Researcher: Which surface does this antibody Fv cover on its target, a TonB C-terminal domain-containing protein from unclassified Candidatus Hydrogenedentes?

The target sequence is MARTPVRAERSEAKIVERLPTELDVWGSLVQRKVERLWVVPGGIALDAEETTAEVSFVVDRDGNLVGDPIIIKHASDLRLGESGLRAILLAAPFPPLPESFARSQQRVVYGFSLHR

The starting heavy and light chains are VH: DVQLQESGPSLVKPSQTLSLTCSVTGDLSRFNYLSWIRKFPGNRLEYMGYVFFDGDTFYNPSLKSRISITRDTSKNQYYLDLNSVTTEDTATYYCANSSLEYWGQGTLVTVSA VL: DIVLTQSPATLSVTPGNSVSLSCRASQSVFIFLHWYQQKSHESPRLLIKFASKLESGIPSRFSGSGSGTDFTLSINSVETEDFGMYFCQQTFSPPMTFGGGTKLEIK

The two are predicted to dock like this:
């Protein structure tokens, strides 16, 4: 007996690896920008409570991407990761890192999730 | 504006570990992770893996049980170790930055008894 | 792994003429396809990112097009410095993979 695909009821885009504490405000600004630019793909069927794709990228002190973002984890439907990667590219440049932040670059791992 | 240079032995015997070093100099503000790529005889390129500046790695599944990519942050050097080599590992080995904008000149490693 | 098939394997051209090189992916890579040039005794050089974005410092006679599974690198009015190998690469799905290459040679 074939199961009917279940549609997502909720979508979420957020930073999934903890940032240094001094980047809490910066991280919130990044999330706000990415959330507004993420076009959630329609018609993705869920076979679990949640499906997630993850994108890794690096930002310099001025908010520019260093190198290209990389999808490091795909969901079963590859369109989820594609949409997330596209959102990161569109969101660049990001807000500058705080002047008080000691490092010149910061890696971000961003999750794009659909929930039942 | 970033310079990468591979170094290591040009000849390795089968069953040994191939070990290479990539030295990175120049404007490191454009540098976030280091990749290893190899080119086989016949011009086939294979992406081997990378290491981020924070130590996280990715390895091509075809090599995962044999490959290790590491870094010495005090020297700006990156290392490739490939265990249990065979003659099929004969290739030119390159290191490159994350977006493959900057490549080392490559070093030919021959695996031969 | 995503297989990238480049054609033709060899392309002979008289300088001044235009050429197109093909890269076909075994499944959609959307726009996450990049082009490299490798001349004899040199390392690869990035030409185009994201199917169509020309890299800084690359002559405007180079252009890229396509999305999904079919991609084209075009060279308008080939110059003698353009001869060498051309590779496509996808960065959509790990592991990243390269095409088998097209050799551009003088006719």
């Amino acid at each position: 007996m074939a199961r009917t695909p279940v549609r997502a009821e909720r979508s979420e885009a957020k930073i999934v690896e903890r940032l240094p504490t001094e980047l809490d405000v910066w991280g919130s600004l990044v999330q706000r920008k990415v959330e507004r630019l993420w076009v959630v793909p329609g018609g993705i069927a869920l076979d679990a409570e949640e499906t997630t794709a993850e994108v890794s990228f690096v930002v310099d002190r001025d908010g520019n991407l260093v190198g290209d973002p990389i999808i490091i984890k795909h969901a079963s439907d590859l369109r989820l990761g594609e949409s997330g990667l596209r959102a990161i590219l569109l969101a660049a440049p990001f807000p500058p890192l705080p002047e008080s932040f000691a490092r010149s670059q910061q890696r971000v791992v961003y999750g794009f999730s659909l929930h039942r | 504006d970033v310079q990468l240079q591979e170094s290591g032995p040009s000849l390795v015997k089968p069953s040994q570990t191939l070990s290479l070093t990539c030295s990175v100099t120049g404007d490191l503000s454009r540098f976030n992770y280091l990749s290893w790529i190899r080119k086989f005889p016949g011009n086939r390129l294979e992406y081997m893996g990378y290491v981020f500046f924070d130590g996280d790695t990715f390895y091509n599944p075809s090599l995962k049980s044999r490959i290790s990519i590491t870094r010495d942050t005090s020297k700006n050097q990156y290392y490739l170790d490939l265990n249990s080599v065979t003659t099929e590992d004969t290739a030119t080995y390159y290191c490159a930055n994350s977006s493959l904008e900057y490549w080392g000149q490559g070093t030919l490693v021959t695996v031969s008894a | 792994d995503i297989v990238l098939t480049q054609s033709p394997a060899t392309l002979s051209v008289t300088p001044g003429n235009s050429v197109s090189l093909s890269c076909r992916a075994s499944q959609s890579v959307f726009i996450f396809l990049h082009w490299y040039q490798q001349k004899s005794h040199e390392s690869p050089r990035l030409l185009i990112k994201f199917a169509s974005k020309l890299e800084s410092g690359i002559p405007s006679r180079f252009s890229g097009s396509g999305s999904g599974t079919d991609f084209t690198l075009s060279i308008n009015s080939v110059e003698t410095e353009d001869f060498g190998m051309y590779f496509c690469q996808q960065t959509f799905s790990p592991p990243m993979t390269f095409g088998g290459g097209t050799k551009l040679e003088i006719k």

Modeller: It covers strands carrying Val58, Ile70, Gln105 and Arg107, loops bearing Val66, Asp68 and His74, and a helical stretch from Leu78 to Leu89. All structures and outcomes here are computed, not measured. Numbering runs sequentially along each chain; binder residues are marked heavy or light, and the rest are the target's.

Researcher: What does light lysine 49 to serine do?

Modeller: It underperforms the start in silico by a wide margin. Light Lys49, a framework residue, forms a salt bridge with Asp68. Serine is short and uncharged, which may explain why no reliable binding arrangement emerges.

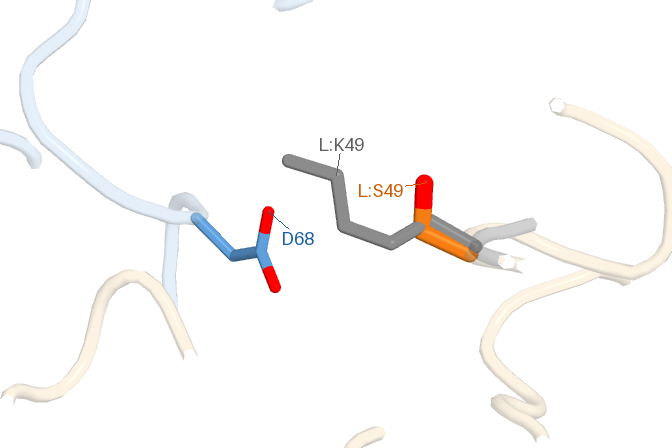
Light lysine 49 to serine is shown beside Asp68, with the old side chain gray, the new one orange and target residues blue. Dashes in these pictures mark polar contacts in a single prediction; a bond that most other predictions lack is treated as absent in the text.

Researcher: And heavy aspartate 56 to glutamate with light phenylalanine 30 to leucine?

Modeller: The pair greatly underperforms the start in silico. Originally, heavy Asp56 makes a salt bridge with Arg107, and light Phe30 rests against Arg79 and Glu82. The new complex is too uncertain to interpret, and neither swap can be blamed alone.

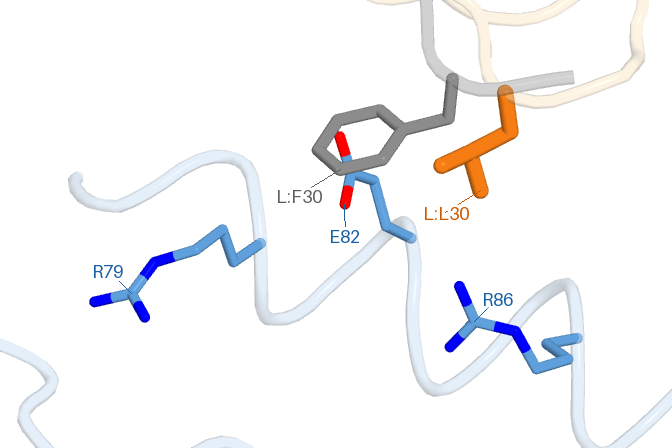
Light phenylalanine 30 to leucine is shown with Arg79, Glu82 and Arg86.

Researcher: How about heavy tyrosine 50 to glutamate?

Modeller: In silico, it underperforms the start badly. Heavy Tyr50 lies against Ile70, whereas the variant cannot be placed with confidence. A charged carboxylate is probably a poor substitute for a ring on this hydrophobic spot.

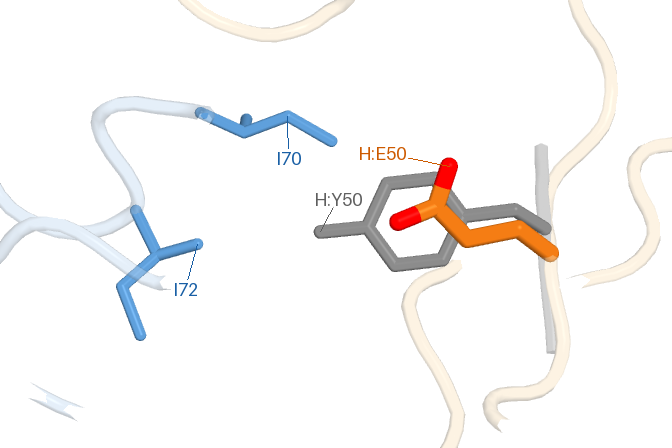
Heavy tyrosine 50 to glutamate is shown with Ile70 and Ile72.

Researcher: What comes of heavy aspartate 56 to glutamine?

Modeller: This trial underperforms the start in silico. The salt bridge to Arg107 disappears, and the binder sits differently, with heavy Gln56 against Arg86. The negative charge may help hold the original orientation.

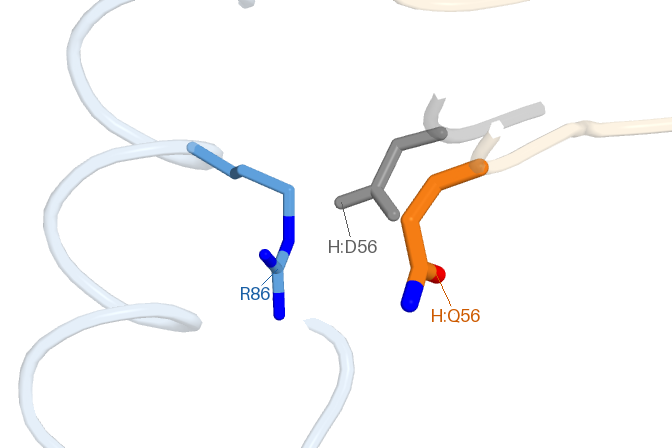
Heavy aspartate 56 to glutamine is shown near Arg86, with the old binder laid onto the new pose.

Researcher: And heavy phenylalanine 31 to isoleucine with heavy asparagine 32 to serine?

Modeller: Together they outperform the start in silico, giving the best design so far. In CDR-H1, heavy Phe31 only grazes Val66 and Gln105, while heavy Ile31 makes a backbone hydrogen bond to Gln105. Heavy Ser32 keeps asparagine's contacts with Val58 and Val66, including the hydrogen bond to the Val66 backbone. Heavy Ser99 also gains one to the Asp68 backbone. Smaller side chains may let the loop settle, but neither swap is isolated.

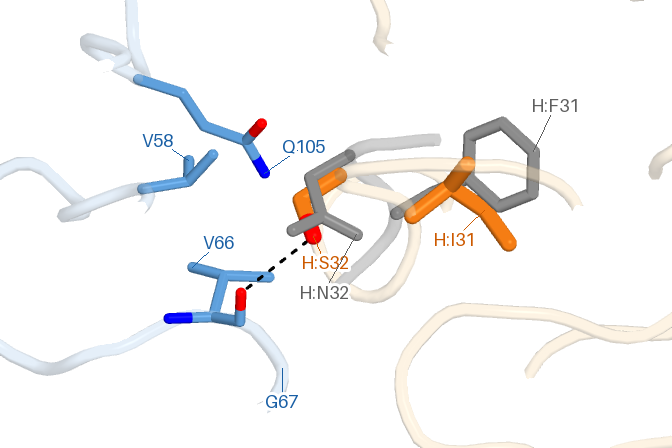
Heavy phenylalanine 31 to isoleucine and asparagine 32 to serine are shown with Val58, Val66, Gly67 and Gln105.

Researcher: On that design, what does light phenylalanine 92 to leucine do?

Modeller: It outperforms the best design so far in silico and is carried forward. In CDR-L3, light Phe92 touches Ile71, His74, Leu78 and Glu82. Leucine keeps the His74 and Glu82 contacts and the backbone hydrogen bond to His74, while heavy Asp54 gains packing against Arg107. A smaller hydrophobic group may fit more comfortably.

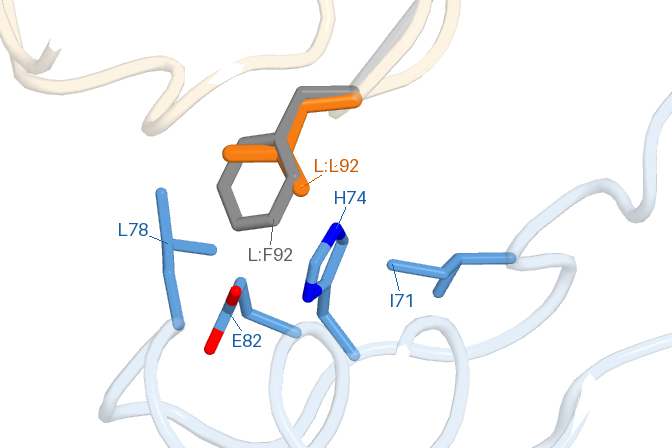
Light phenylalanine 92 to leucine is shown with Ile71, His74, Leu78 and Glu82.

Researcher: What about heavy serine 29 to isoleucine?

Modeller: Against the best design so far, it underperforms sharply in silico. Heavy Ile29 touches Asp60, but the backbone hydrogen bonds from heavy positions 29 and 31 to Gln105 are gone, suggesting that the loop shifts.

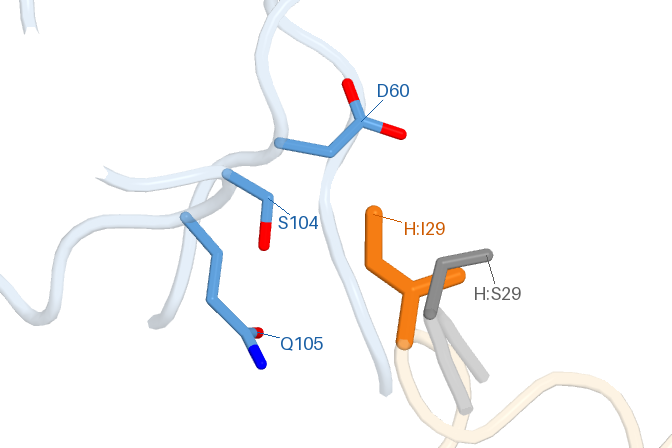
Heavy serine 29 to isoleucine is shown with Asp60, Ser104 and Gln105.

Researcher: And light leucine 92 to arginine?

Modeller: Arginine underperforms leucine by a long way in silico. Light Leu92 nestles against His74 and Glu82; the variant has no dependable placement. Although Glu82 offers an opposite charge, a long, charged side chain may not fit here.

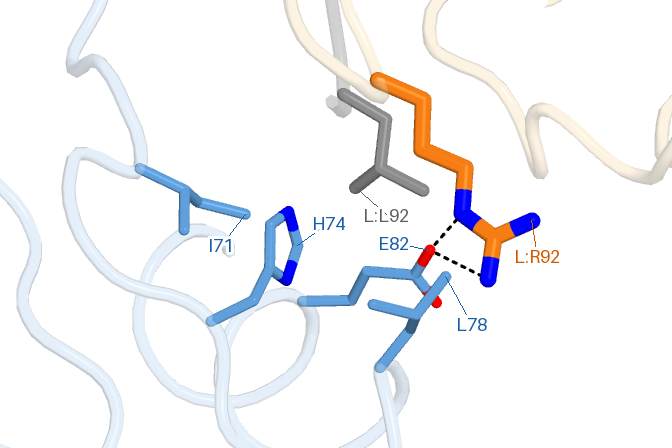
Light leucine 92 to arginine is shown with Ile71, His74, Leu78 and Glu82.

Researcher: How does heavy aspartate 56 to serine fare?

Modeller: It underperforms the best design so far in silico. A hydrogen bond replaces the salt bridge and packing with Arg107, and heavy Phe52 picks up Ile70. As with glutamine, losing the charge is a plausible cost.

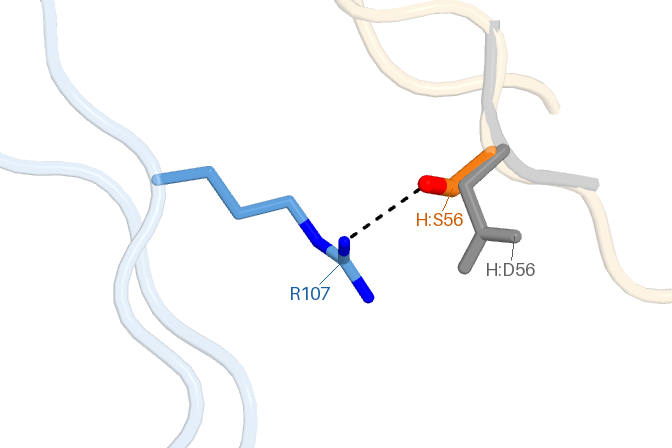
Heavy aspartate 56 to serine is shown with Arg107.

Researcher: And heavy phenylalanine 53 to tryptophan?

Modeller: In silico, the swap greatly underperforms the best design so far. Heavy Phe53, in CDR-H2, fits against Val58, Gln105, Gln106 and Arg107. Tryptophan merely brushes Arg103, Gln105 and Arg107, so its double ring seems too large. Packing is also lost between heavy Asp54 and Arg107, and between light Leu92 and His74.

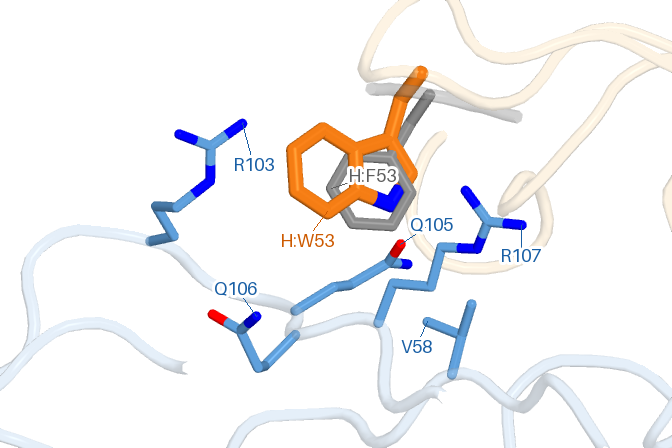
Heavy phenylalanine 53 to tryptophan is shown with Val58, Arg103, Gln105, Gln106 and Arg107.

Researcher: What happens with heavy serine 32 to isoleucine?

Modeller: Isoleucine underperforms serine severely in silico. Heavy Ser32 sits against Val58 and Val66 and hydrogen-bonds to the latter's backbone, as asparagine does. Isoleucine's branched, nonpolar side chain cannot make that bond, a possible cause, though the new complex is too uncertain to tell.

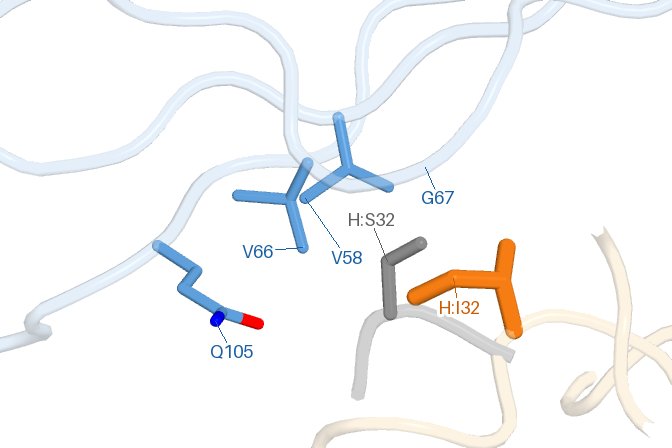
Heavy serine 32 to isoleucine is shown with Val58, Val66, Gly67 and Gln105.

Researcher: And light leucine 92 to aspartate with light serine 93 to glycine?

Modeller: This combination underperforms the best design so far in silico. Beforehand, light Leu92 contacts His74 and Glu82, and light Ser93 skims His74. Afterwards the binder docks differently: light Asp92 forms a salt bridge with target Arg32 and a backbone hydrogen bond to Arg36, which light Gly93 grazes. The two swaps' effects cannot be separated.

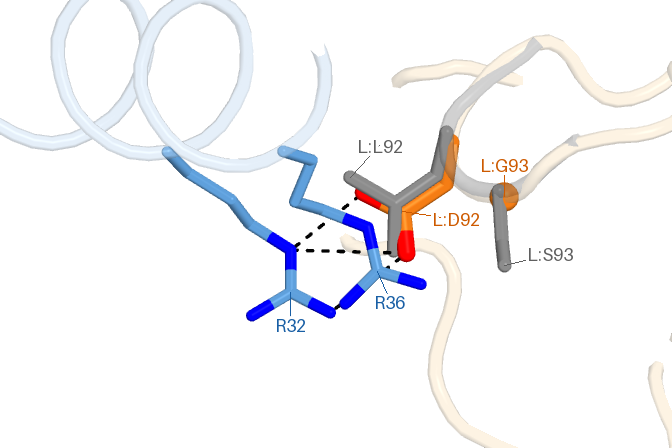
Light leucine 92 to aspartate and serine 93 to glycine are shown near target Arg32 and Arg36, with the old binder laid onto the new pose.

Researcher: What about light phenylalanine 50 to asparagine?

Modeller: It roughly matches the best design so far in silico and is not kept. Light Phe50, in CDR-L2, leans on Asp68 and Leu89, while asparagine finds no lasting partner. That packing appears dispensable.

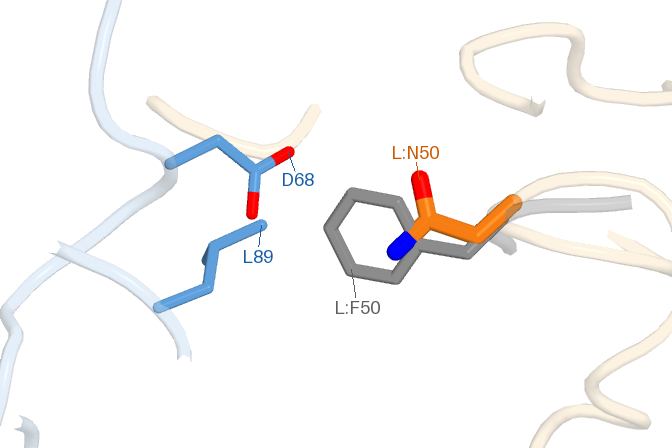
Light phenylalanine 50 to asparagine is shown with Asp68 and Leu89.

Researcher: And light leucine 92 to serine?

Modeller: By a large margin, serine underperforms leucine in silico. The backbone hydrogen bond to His74 survives, but the packing against His74 and Glu82 goes, as does heavy Ile31's bond to Gln105. The position seems to need some hydrophobic bulk.

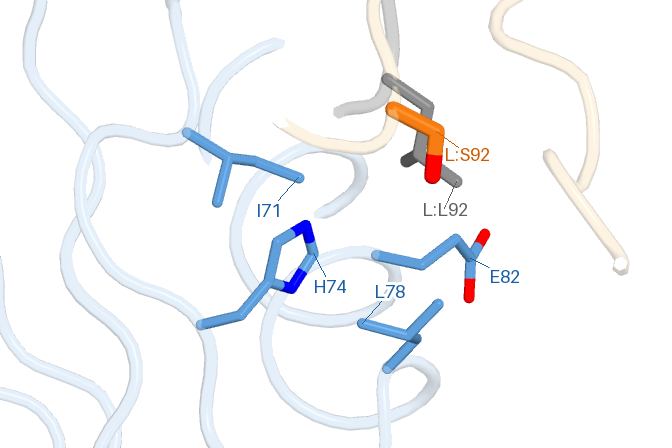
Light leucine 92 to serine is shown with Ile71, His74, Leu78 and Glu82.

Researcher: How does heavy tyrosine 33 to leucine fare?

Modeller: It outperforms the best design so far in silico and is kept. Heavy Tyr33, in CDR-H1, presses against Ile70, which leucine scarcely reaches. The contacts do not explain the gain.

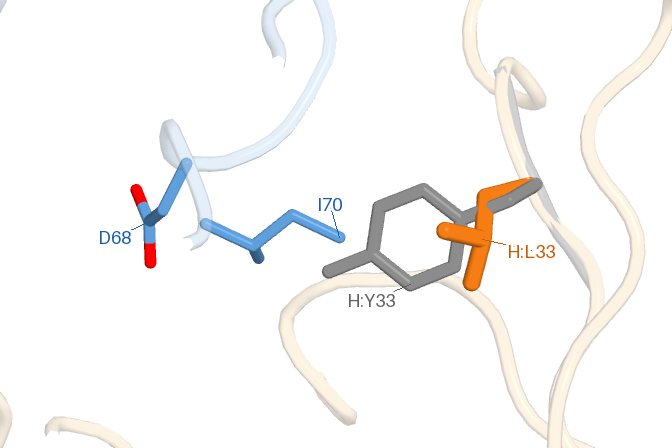
Heavy tyrosine 33 to leucine is shown with Asp68 and Ile70.

Researcher: What does heavy serine 29 to isoleucine do on this background?

Modeller: It underperforms the best design so far in silico, with a smaller drop than before. This time heavy Ile29 keeps serine's backbone hydrogen bond to Gln105, so losing that bond cannot be the whole reason serine is favored.

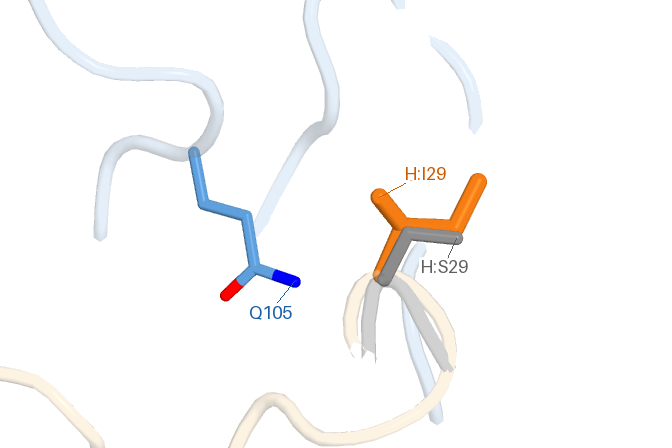
Heavy serine 29 to isoleucine is shown with Gln105.

Researcher: Which design is best overall?

Modeller: The one combining heavy Ile31, Ser32 and Leu33 with light Leu92. It far outperforms the start in silico, and its interface is predicted with confidence.

Its sequence is VH: DVQLQESGPSLVKPSQTLSLTCSVTGDLSRISLLSWIRKFPGNRLEYMGYVFFDGDTFYNPSLKSRISITRDTSKNQYYLDLNSVTTEDTATYYCANSSLEYWGQGTLVTVSA VL: DIVLTQSPATLSVTPGNSVSLSCRASQSVFIFLHWYQQKSHESPRLLIKFASKLESGIPSRFSGSGSGTDFTLSINSVETEDFGMYFCQQTLSPPMTFGGGTKLEIK

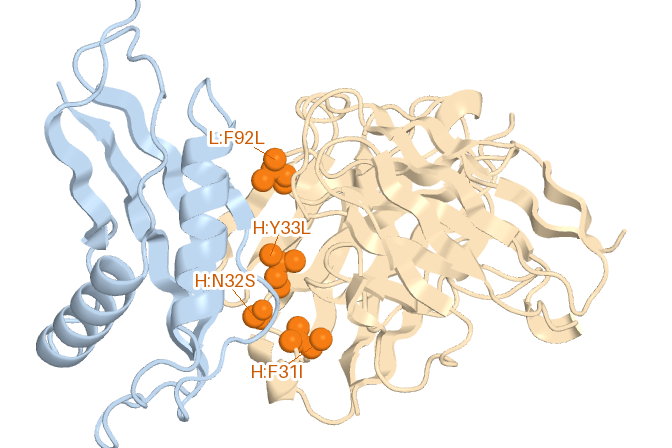
The whole final complex is shown with the target pale blue, the binder pale orange and side chains that differ from the start as orange spheres.

Researcher: What does this target want from a binder?

Modeller: Over the strands, the predictions favor aromatic rings: heavy Tyr50 on Ile70, and heavy Phe52 and Phe53 against Val58 and Arg107. They also favor complementary charges, with light Lys49 at Asp68 and heavy Asp54 and Asp56 beside Arg107, although of those two only heavy Asp54 keeps its salt bridge in the final model.

In CDR-H1, they prefer small polar residues at heavy 29 and 32, near Gln105 and Val66, and aliphatic ones at heavy 31 and 33, though the gain at heavy 31 and 32 is joint. Near the helix, they favor a medium hydrophobic side chain at light 92. Light Phe30 and Phe32 also cover that helix, but like heavy Phe52 and Asp54, they are not tested individually.

The predictions argue against serine at light 49, a neutral residue at heavy 56, glutamate at heavy 50, tryptophan at heavy 53, isoleucine at heavy 29 or 32, and a charged or very small side chain at light 92.